Shaping a minibinder for a gammaproteobacterial DNA-binding protein

The target, a DNA-binding protein from Gammaproteobacteria or possibly one domain of it: MKLEQYLGIQIKRQRQAQELKLADVARIAGISQGMLSKIENAQVSTSLDNLSRLCDVLGMPMSKLFSQYDQQGSSALLVKADEGLEVVRRGTEKGHTYHLLNHTRGPKKSFEAYMVTMDDASEEFPTFSHPGTEFLHLLEGELIYRHGNQLYPMQAGDSLTFDGDIPHGPEQLVQVPIKLLSIMNYGAQGD

The starting binder, 64 residues long: SNDPRSLAFIADLAYEVLREMREQGSSKEAAREVADFFIDQLPPSPERDELKRQVEAIFNYFFN

Structure prediction before any mutation:
Amino acid sequence: MKLEQYLGIQIKRQRQAQELKLADVARIAGISQGMLSKIENAQVSTSLDNLSRLCDVLGMPMSKLFSQYDQQGSSALLVKADEGLEVVRRGTEKGHTYHLLNHTRGPKKSFEAYMVTMDDASEEFPTFSHPGTEFLHLLEGELIYRHGNQLYPMQAGDSLTFDGDIPHGPEQLVQVPIKLLSIMNYGAQGD
Amino acid sequence: SNDPRSLAFIADLAYEVLREMREQGSSKEAAREVADFFIDQLPPSPERDELKRQVEAIFNYFFN
């Protein structure tokens, strides 16, 4: 999707979300109806002056107008093994390593995938909670996983799927090192 | 400057936009297109050459 198409779609969606007519937005912004129609349909290259006026009328910051643009257009994203973003979660500073496997783009991501490694230096087992569904697949090691008040022993090859809204996390590391694939599906929030 | 066609205004806005794109996880390729959009707001001129230099520095800071 080209930048002009993206900008036009965002302006139209914001106008429609506020239930505003094209003629009314054009009048208030000081832009002809024909010009606004061309902007919304990506038939012209839009000036920053016109974008600024439209953003003022629509009550949105100009920086937010561009913030979700991702020309990737690509239906595939390759992340090399050494390119994963290390993420530090509170309570996991020692012995836990989280690597984000799918560099998310844009604010409406539907899921995240992590490789989690744990070893003997793991001193704390925090409790997590998040919207959506979580899927775990144990690649290496053995642990006991907690979900709510229930304990789930896991060996390499085991999988666990659960409601992320209920408090969850590792309870005990039985055999280290642990390599655990974690996928968090936020579908309902992203919709 | 408050002039939406001034170098200062365009560069300040490019900074805010590219920073926000970085925070939202936009690709380097998408950021490249947006940076070029900001540079192209001025016609070919010494002023656009200076704008390009500033926008390139901003782009490299956030995406390189």

The site centres on a hydrophobic patch formed by the target's helical residues Leu3, Leu48, Leu51, Met62 and Phe66. Around it lie the target's more polar Asp49, Ser63, Lys64 and Ser67, and a loop running from Tyr69 to Gln72. The binder covers this surface with helices 1 and 2 and the loop between them. Every structure and binding effect here comes from computation, not from measurement. All changes are made in the binder, each trial building on the running best, which at first is the starting design.

1. Q: What follows from Val17→Ser in helix 1 and Ser26→Tyr in the loop after it? A: Predicted binding is far weaker, and both changes are dropped. Val17 rests against target Ser63 and Phe66, while Ser26 hydrogen-bonds to the target backbone at Ser67 and Tyr69. The variant cannot be placed reliably, so lost hydrophobic packing and a crowded loop are only plausible causes.

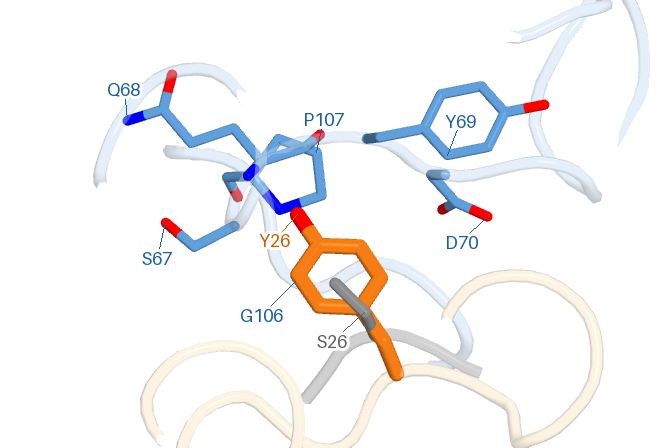
Ser26→Tyr near target Ser67, Tyr69 and Asp70, with the old side chain gray, the new one orange and target residues blue. Each close-up shows one of several predicted models, with close polar atoms joined by dashes; the discussion ignores those that don't recur across predictions.

2. Q: How does the binder fare with Gly25→Ile in that loop and Phe38→Asn in helix 2? A: Computed binding goes down sharply, so the starting design stays. Gly25 only grazes target Arg105 and Gly106, whereas Phe38 lies against target Leu48 and Phe66. No dependable binding arrangement emerges. Polar asparagine probably suits that oily patch poorly, and isoleucine may strain the loop.

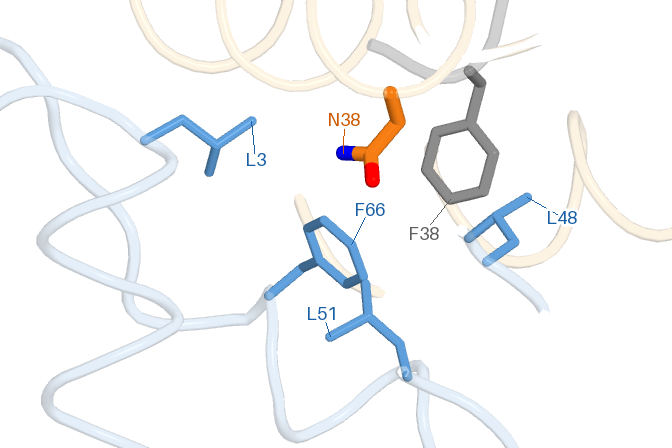
Phe38→Asn, overlaid on the earlier pose, by target Leu48 and Phe66.

3. Q: What about Ser6→Arg in the N-terminal loop with Glu20→Gln in helix 1? A: Predicted binding is about the same, and the pair is not kept. Arg6 forms a salt bridge with target Asp49, where serine had no lasting contact. Position 20 gives up its salt bridge to target Lys64 and hydrogen-bonds to Ser67. The binder shifts, and the gains and losses appear to cancel.

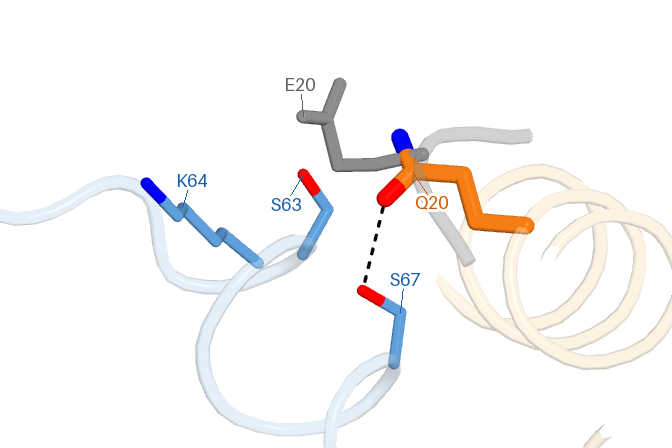
Glu20→Gln beside target Ser63, Lys64 and Ser67.

4. Q: What do Val17→Met in helix 1 and Phe37→Ile in helix 2 do? A: They make predicted binding much weaker and are discarded. Phe37 spans target Leu3, Leu48, Leu51 and Phe66, and Val17 also meets that Phe66. The variant has no trustworthy pose, but both replacements are hydrophobic, which suggests that shape matters as well as oiliness.

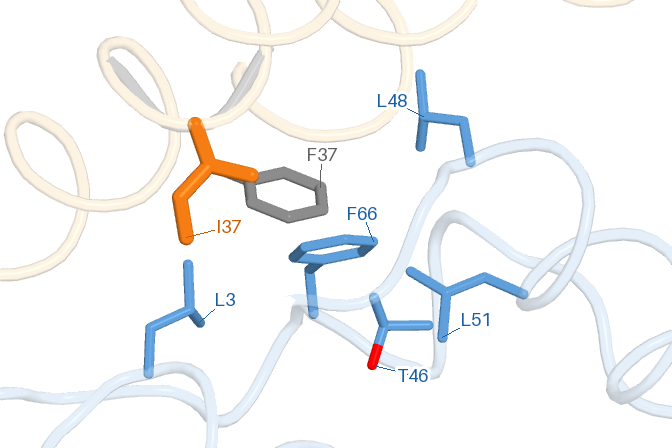
Phe37→Ile, overlaid on the earlier pose, among target Leu3, Leu48, Leu51 and Phe66.

5. Q: What comes of Ser26→Asp in the connecting loop and Glu33→Gln in helix 2? A: Computed binding goes down, and the running best stands. Asp26 loses serine's hydrogen bonds to the target backbone and puts a negative charge near target Asp70, a likely repulsion. Gln33 keeps the hydrogen bond to target Tyr69 but leaves Gln71, so either change could contribute.

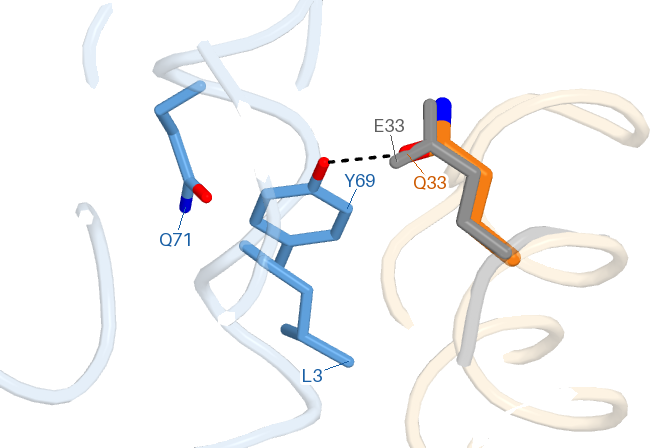
Glu33→Gln with target Leu3, Tyr69 and Gln71.

6. Q: How do Glu33→Trp and Phe38→Leu, both in helix 2, compare? A: Computed binding holds roughly level, and the variant is set aside. Trp33 leans on target Tyr69 without glutamate's hydrogen bond or its contact with target Gln71. Leu38 reaches target Leu48 but no longer Phe66. As the binder shifts, its Phe9 meets target Met62 and its Glu16 hydrogen-bonds to target Ser63, perhaps compensating.

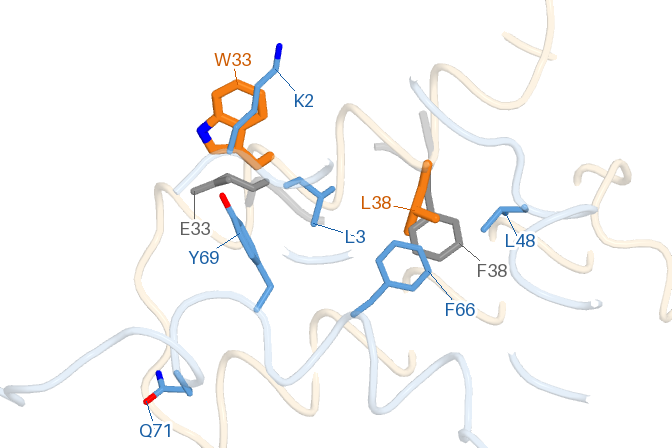
Glu33→Trp and Phe38→Leu near target Leu48, Phe66, Tyr69 and Gln71.

7. Q: And if Phe38→Leu is paired with Val34→Ile, one helical turn away? A: Predicted binding is stronger, and this becomes the running best. Ile34 touches target Leu3, Phe66 and Tyr69, as valine did, while Leu38 again retains only target Leu48. The binder resettles, bringing its Phe9 onto target Met62 and its Leu13 onto target Ser63 and Phe66. Redistributing bulk along helix 2 may let helix 1 sit more snugly.

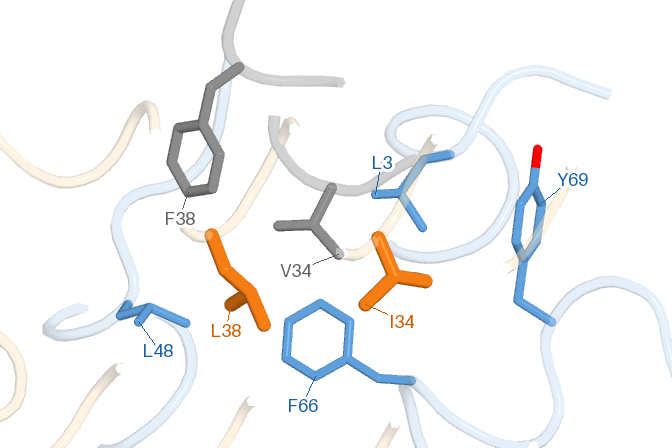
Val34→Ile and Phe38→Leu against target Leu3, Leu48, Phe66 and Tyr69.

8. Q: What is the effect of Arg19→Met in helix 1 with Ala30→Gln in helix 2? A: Computed binding goes down, and neither is kept. Position 19 makes no lasting target contact in either form. Gln30 keeps alanine's contacts with target Tyr69 and Asp70 and adds a hydrogen bond to the latter, so the contacts do not explain the loss.

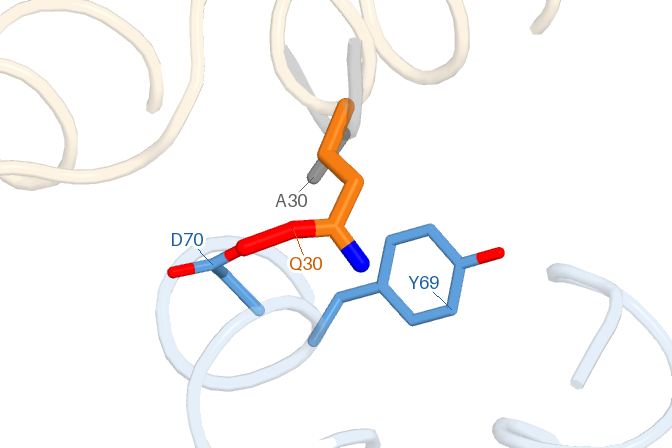
Ala30→Gln beside target Tyr69 and Asp70.

9. Q: What happens with Met21→Arg in helix 1 and the reversal Ile34→Val? A: Predicted binding is far weaker, so Met21 and Ile34 stay. Arg21 replaces methionine's packing against target Ser67 with hydrogen bonds to the target backbone at Phe66 and Tyr69. Val34 loses touch with target Tyr69, and the shifted binder's Leu13 leaves target Phe66. Poorer packing and a charge near the hydrophobic patch could both be costly.

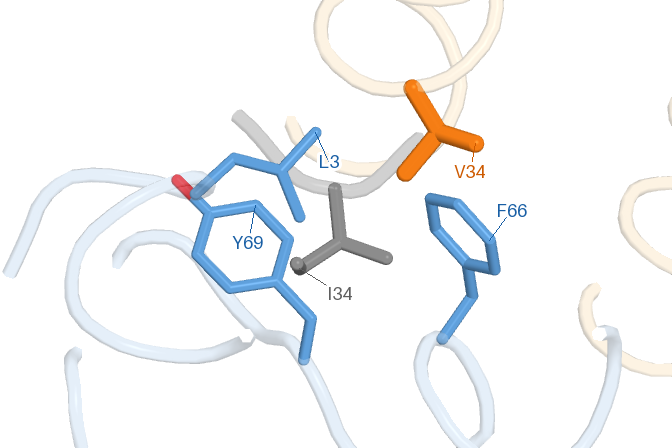
Ile34→Val facing target Leu3, Phe66 and Tyr69.

10. Q: Where do Val17→Ser in helix 1 and Ala30→His in helix 2 lead? A: To weaker predicted binding, leaving the running best in place. In a shifted pose, Ser17 still meets target Phe66 but loses Ser63 and Ser67. His30 adds a hydrogen bond to target Asp70, which apparently cannot offset reduced packing at 17, extra bulk at 30, or both.

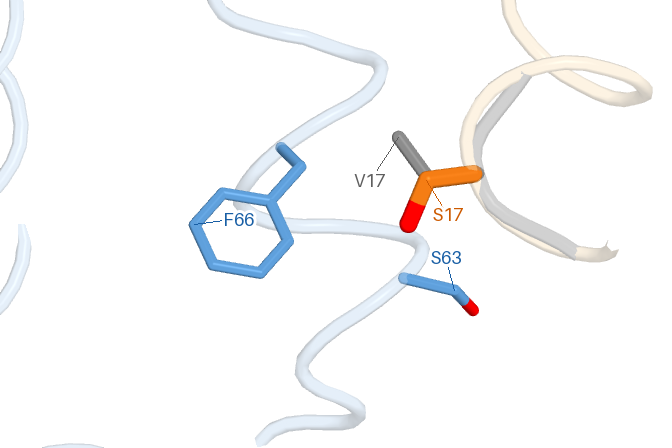
Val17→Ser by target Ser63 and Phe66, with the old binder overlaid on the new pose.

11. Q: How does Glu20→Gln fare alongside Ser27→Val in the connecting loop? A: Computed binding goes up, and both changes carry forward. In the design being changed, Glu20 hydrogen-bonds to target Ser67 and has no salt bridge to lose. Gln20 bonds to both target Ser63 and Ser67, plausibly because an amide can donate as well as accept. Val27 gives up serine's hydrogen bond to target Asp70 and only brushes that loop. The two effects cannot be separated here.

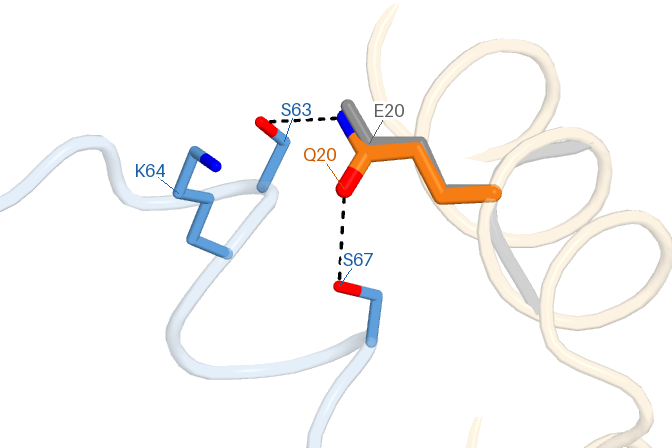
Glu20→Gln near target Ser63, Lys64 and Ser67, with the old binder overlaid on the new pose.

12. Q: What results from Pro4→Glu in the N-terminal loop and Val17→Ile in helix 1? A: Computed binding goes down steeply, and the pair is rejected. Pro4 nestles against target Leu48, Asp49 and Ser52, whereas Glu4 makes no stable contact, perhaps repelled by that aspartate. Ile17 keeps valine's partners, but binder Leu13 loses target Phe66, possibly displaced by its larger neighbour.

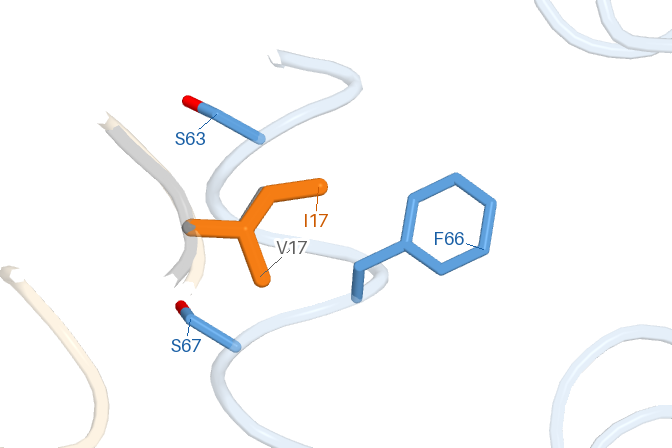
Val17→Ile by target Ser63, Phe66 and Ser67, with the old binder overlaid on the new pose.

13. Q: What if helix 1 takes Glu16→Ser and Gln20→Tyr? A: Predicted binding becomes much weaker, so neither stays. Glu16 lies against target Ser63, and Gln20 hydrogen-bonds to target Ser63 and Ser67. The variant's placement is uncertain, but serine may be too short, and tyrosine too bulky, for this polar edge.

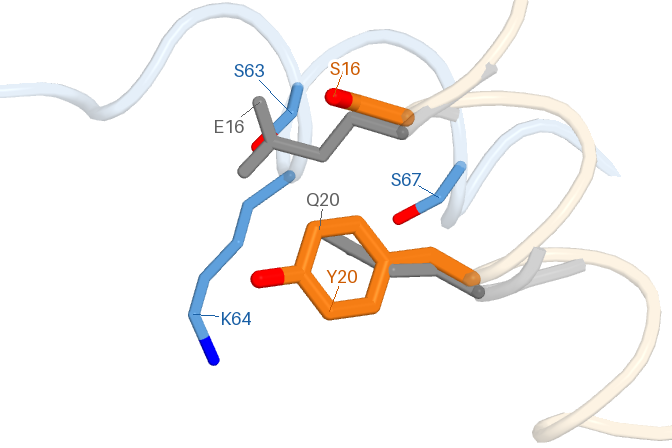
Gln20→Tyr and Glu16→Ser, overlaid on the earlier pose, near target Ser63, Lys64 and Ser67.

14. Q: What do Gly25→Tyr in the connecting loop and Glu33→Phe in helix 2 bring? A: Far weaker predicted binding, and the running best stands. Gly25 has no lasting target contact, while Glu33 hydrogen-bonds to target Tyr69 and Gln71, which a phenyl ring cannot do. No reliable pose is found. Since tryptophan at 33 is tolerated in trial 6, losing the flexible glycine may also matter.

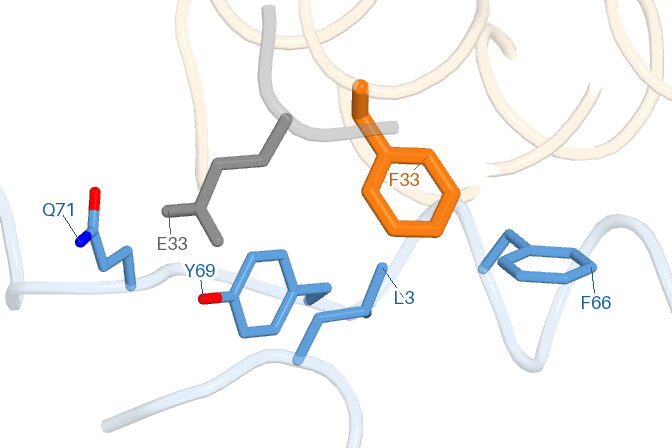
Glu33→Phe, overlaid on the earlier pose, by target Tyr69 and Gln71.

15. Q: How does the binder respond to Leu18→Phe in helix 1 and Gln54→Arg in helix 3? A: Computed binding goes up, giving a new running best. Neither position has a stable target contact before or after, so the interface offers no explanation. An effect on the binder's own fold is possible, but remains a guess.

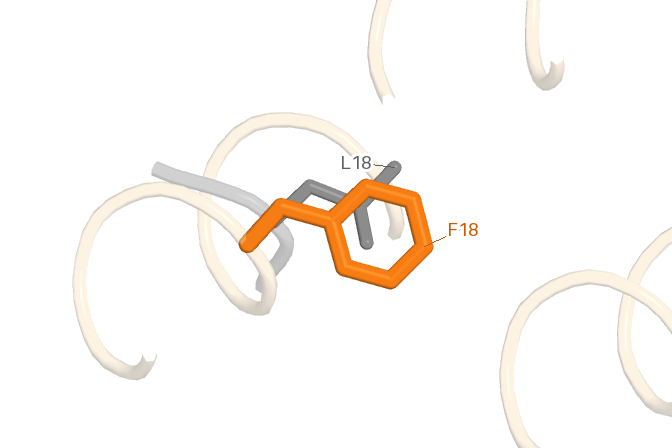
Leu18→Phe, with no target residue near enough to draw.

16. Q: What about Phe9→Leu in helix 1 together with Ala30→Gln? A: Predicted binding is weaker, and both are dropped. Leu9 lacks phenylalanine's contact with target Met62, and binder Pro4 comes away from target Leu48, Asp49 and Ser52. Gln30 merely keeps alanine's partners, target Tyr69 and Asp70. The binder's N-terminal end seems to loosen, though bulk at 30 may contribute.

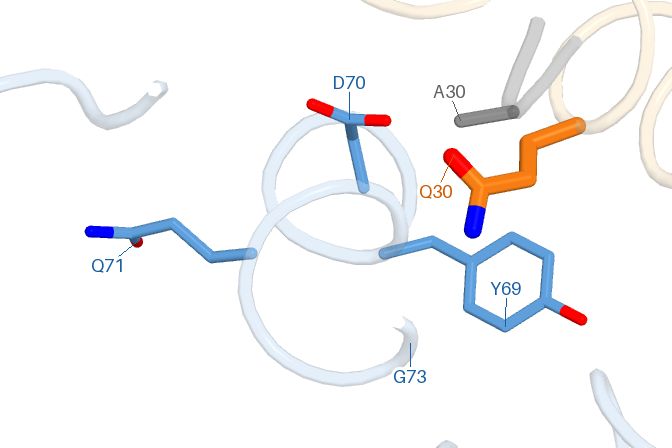
Ala30→Gln near target Tyr69, Asp70 and Gln71.

17. Q: What follows from the reversals Val27→Ser in the connecting loop and Ile34→Val in helix 2? A: Computed binding goes down, so Val27 and Ile34 remain. Ser27 trades contact with target Gln72 for hydrogen bonding to Asp70. Val34 again falls short of target Tyr69. The restored polar bonding appears to be worth less than the lost packing.

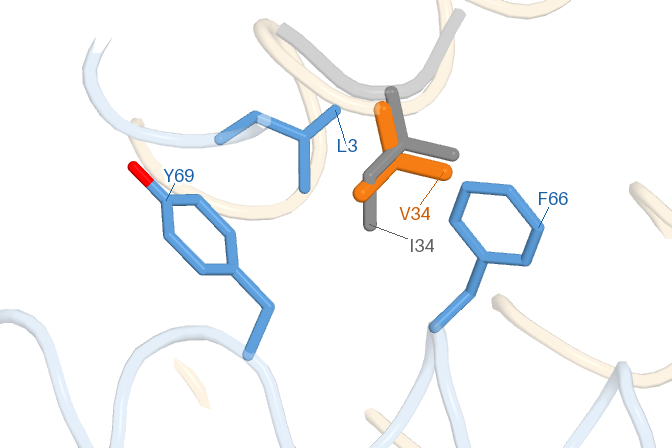
Ile34→Val with target Leu3, Phe66 and Tyr69.

The overall best design comes from trial 15: SNDPRSLAFIADLAYEVFRQMREQGSVKEAAREIADFLIDQLPPSPERDELKRRVEAIFNYFFN

It carries Leu18→Phe, Glu20→Gln, Ser27→Val, Val34→Ile, Phe38→Leu and Gln54→Arg, and its predicted binding is far stronger than that of the starting design.

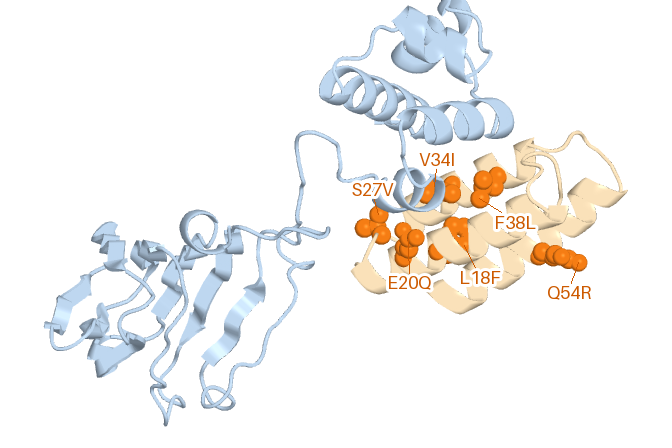
The final complex, with the target pale blue, the binder pale orange and the side chains that differ from the start as orange spheres.

The predictions favor a closely fitted hydrophobic face over target Leu3, Leu48, Leu51, Met62 and Phe66. The binder builds it from aromatic Phe9 and Phe37 and aliphatic Ile10, Leu13, Val17, Ile34 and Leu38, with Pro4 at one end. At the rim, they favor hydrogen-bonding side chains: binder Gln20 for target Ser63 and Ser67, Glu33 for target Tyr69 and Gln71, and Gln41 for the backbone of target Leu48. Along the target's loop they favor the binder's compact, nonpolar Ala30 and Val27. Away from the interface, binder Phe18 and Arg54 are favored as a pair.

Because every change comes with a partner, advice on single positions is an inference. Predicted binding is weaker in every variant that replaces binder Val17, Gly25 or Ser26, enlarges Ala30 or shortens Ile34. Also best avoided are a polar residue at binder position 38, the loss of the ring at 9 or 37, and acidic side chains near target Asp49 or Asp70. An added hydrogen bond to target Asp70 is no guarantee of stronger predicted binding.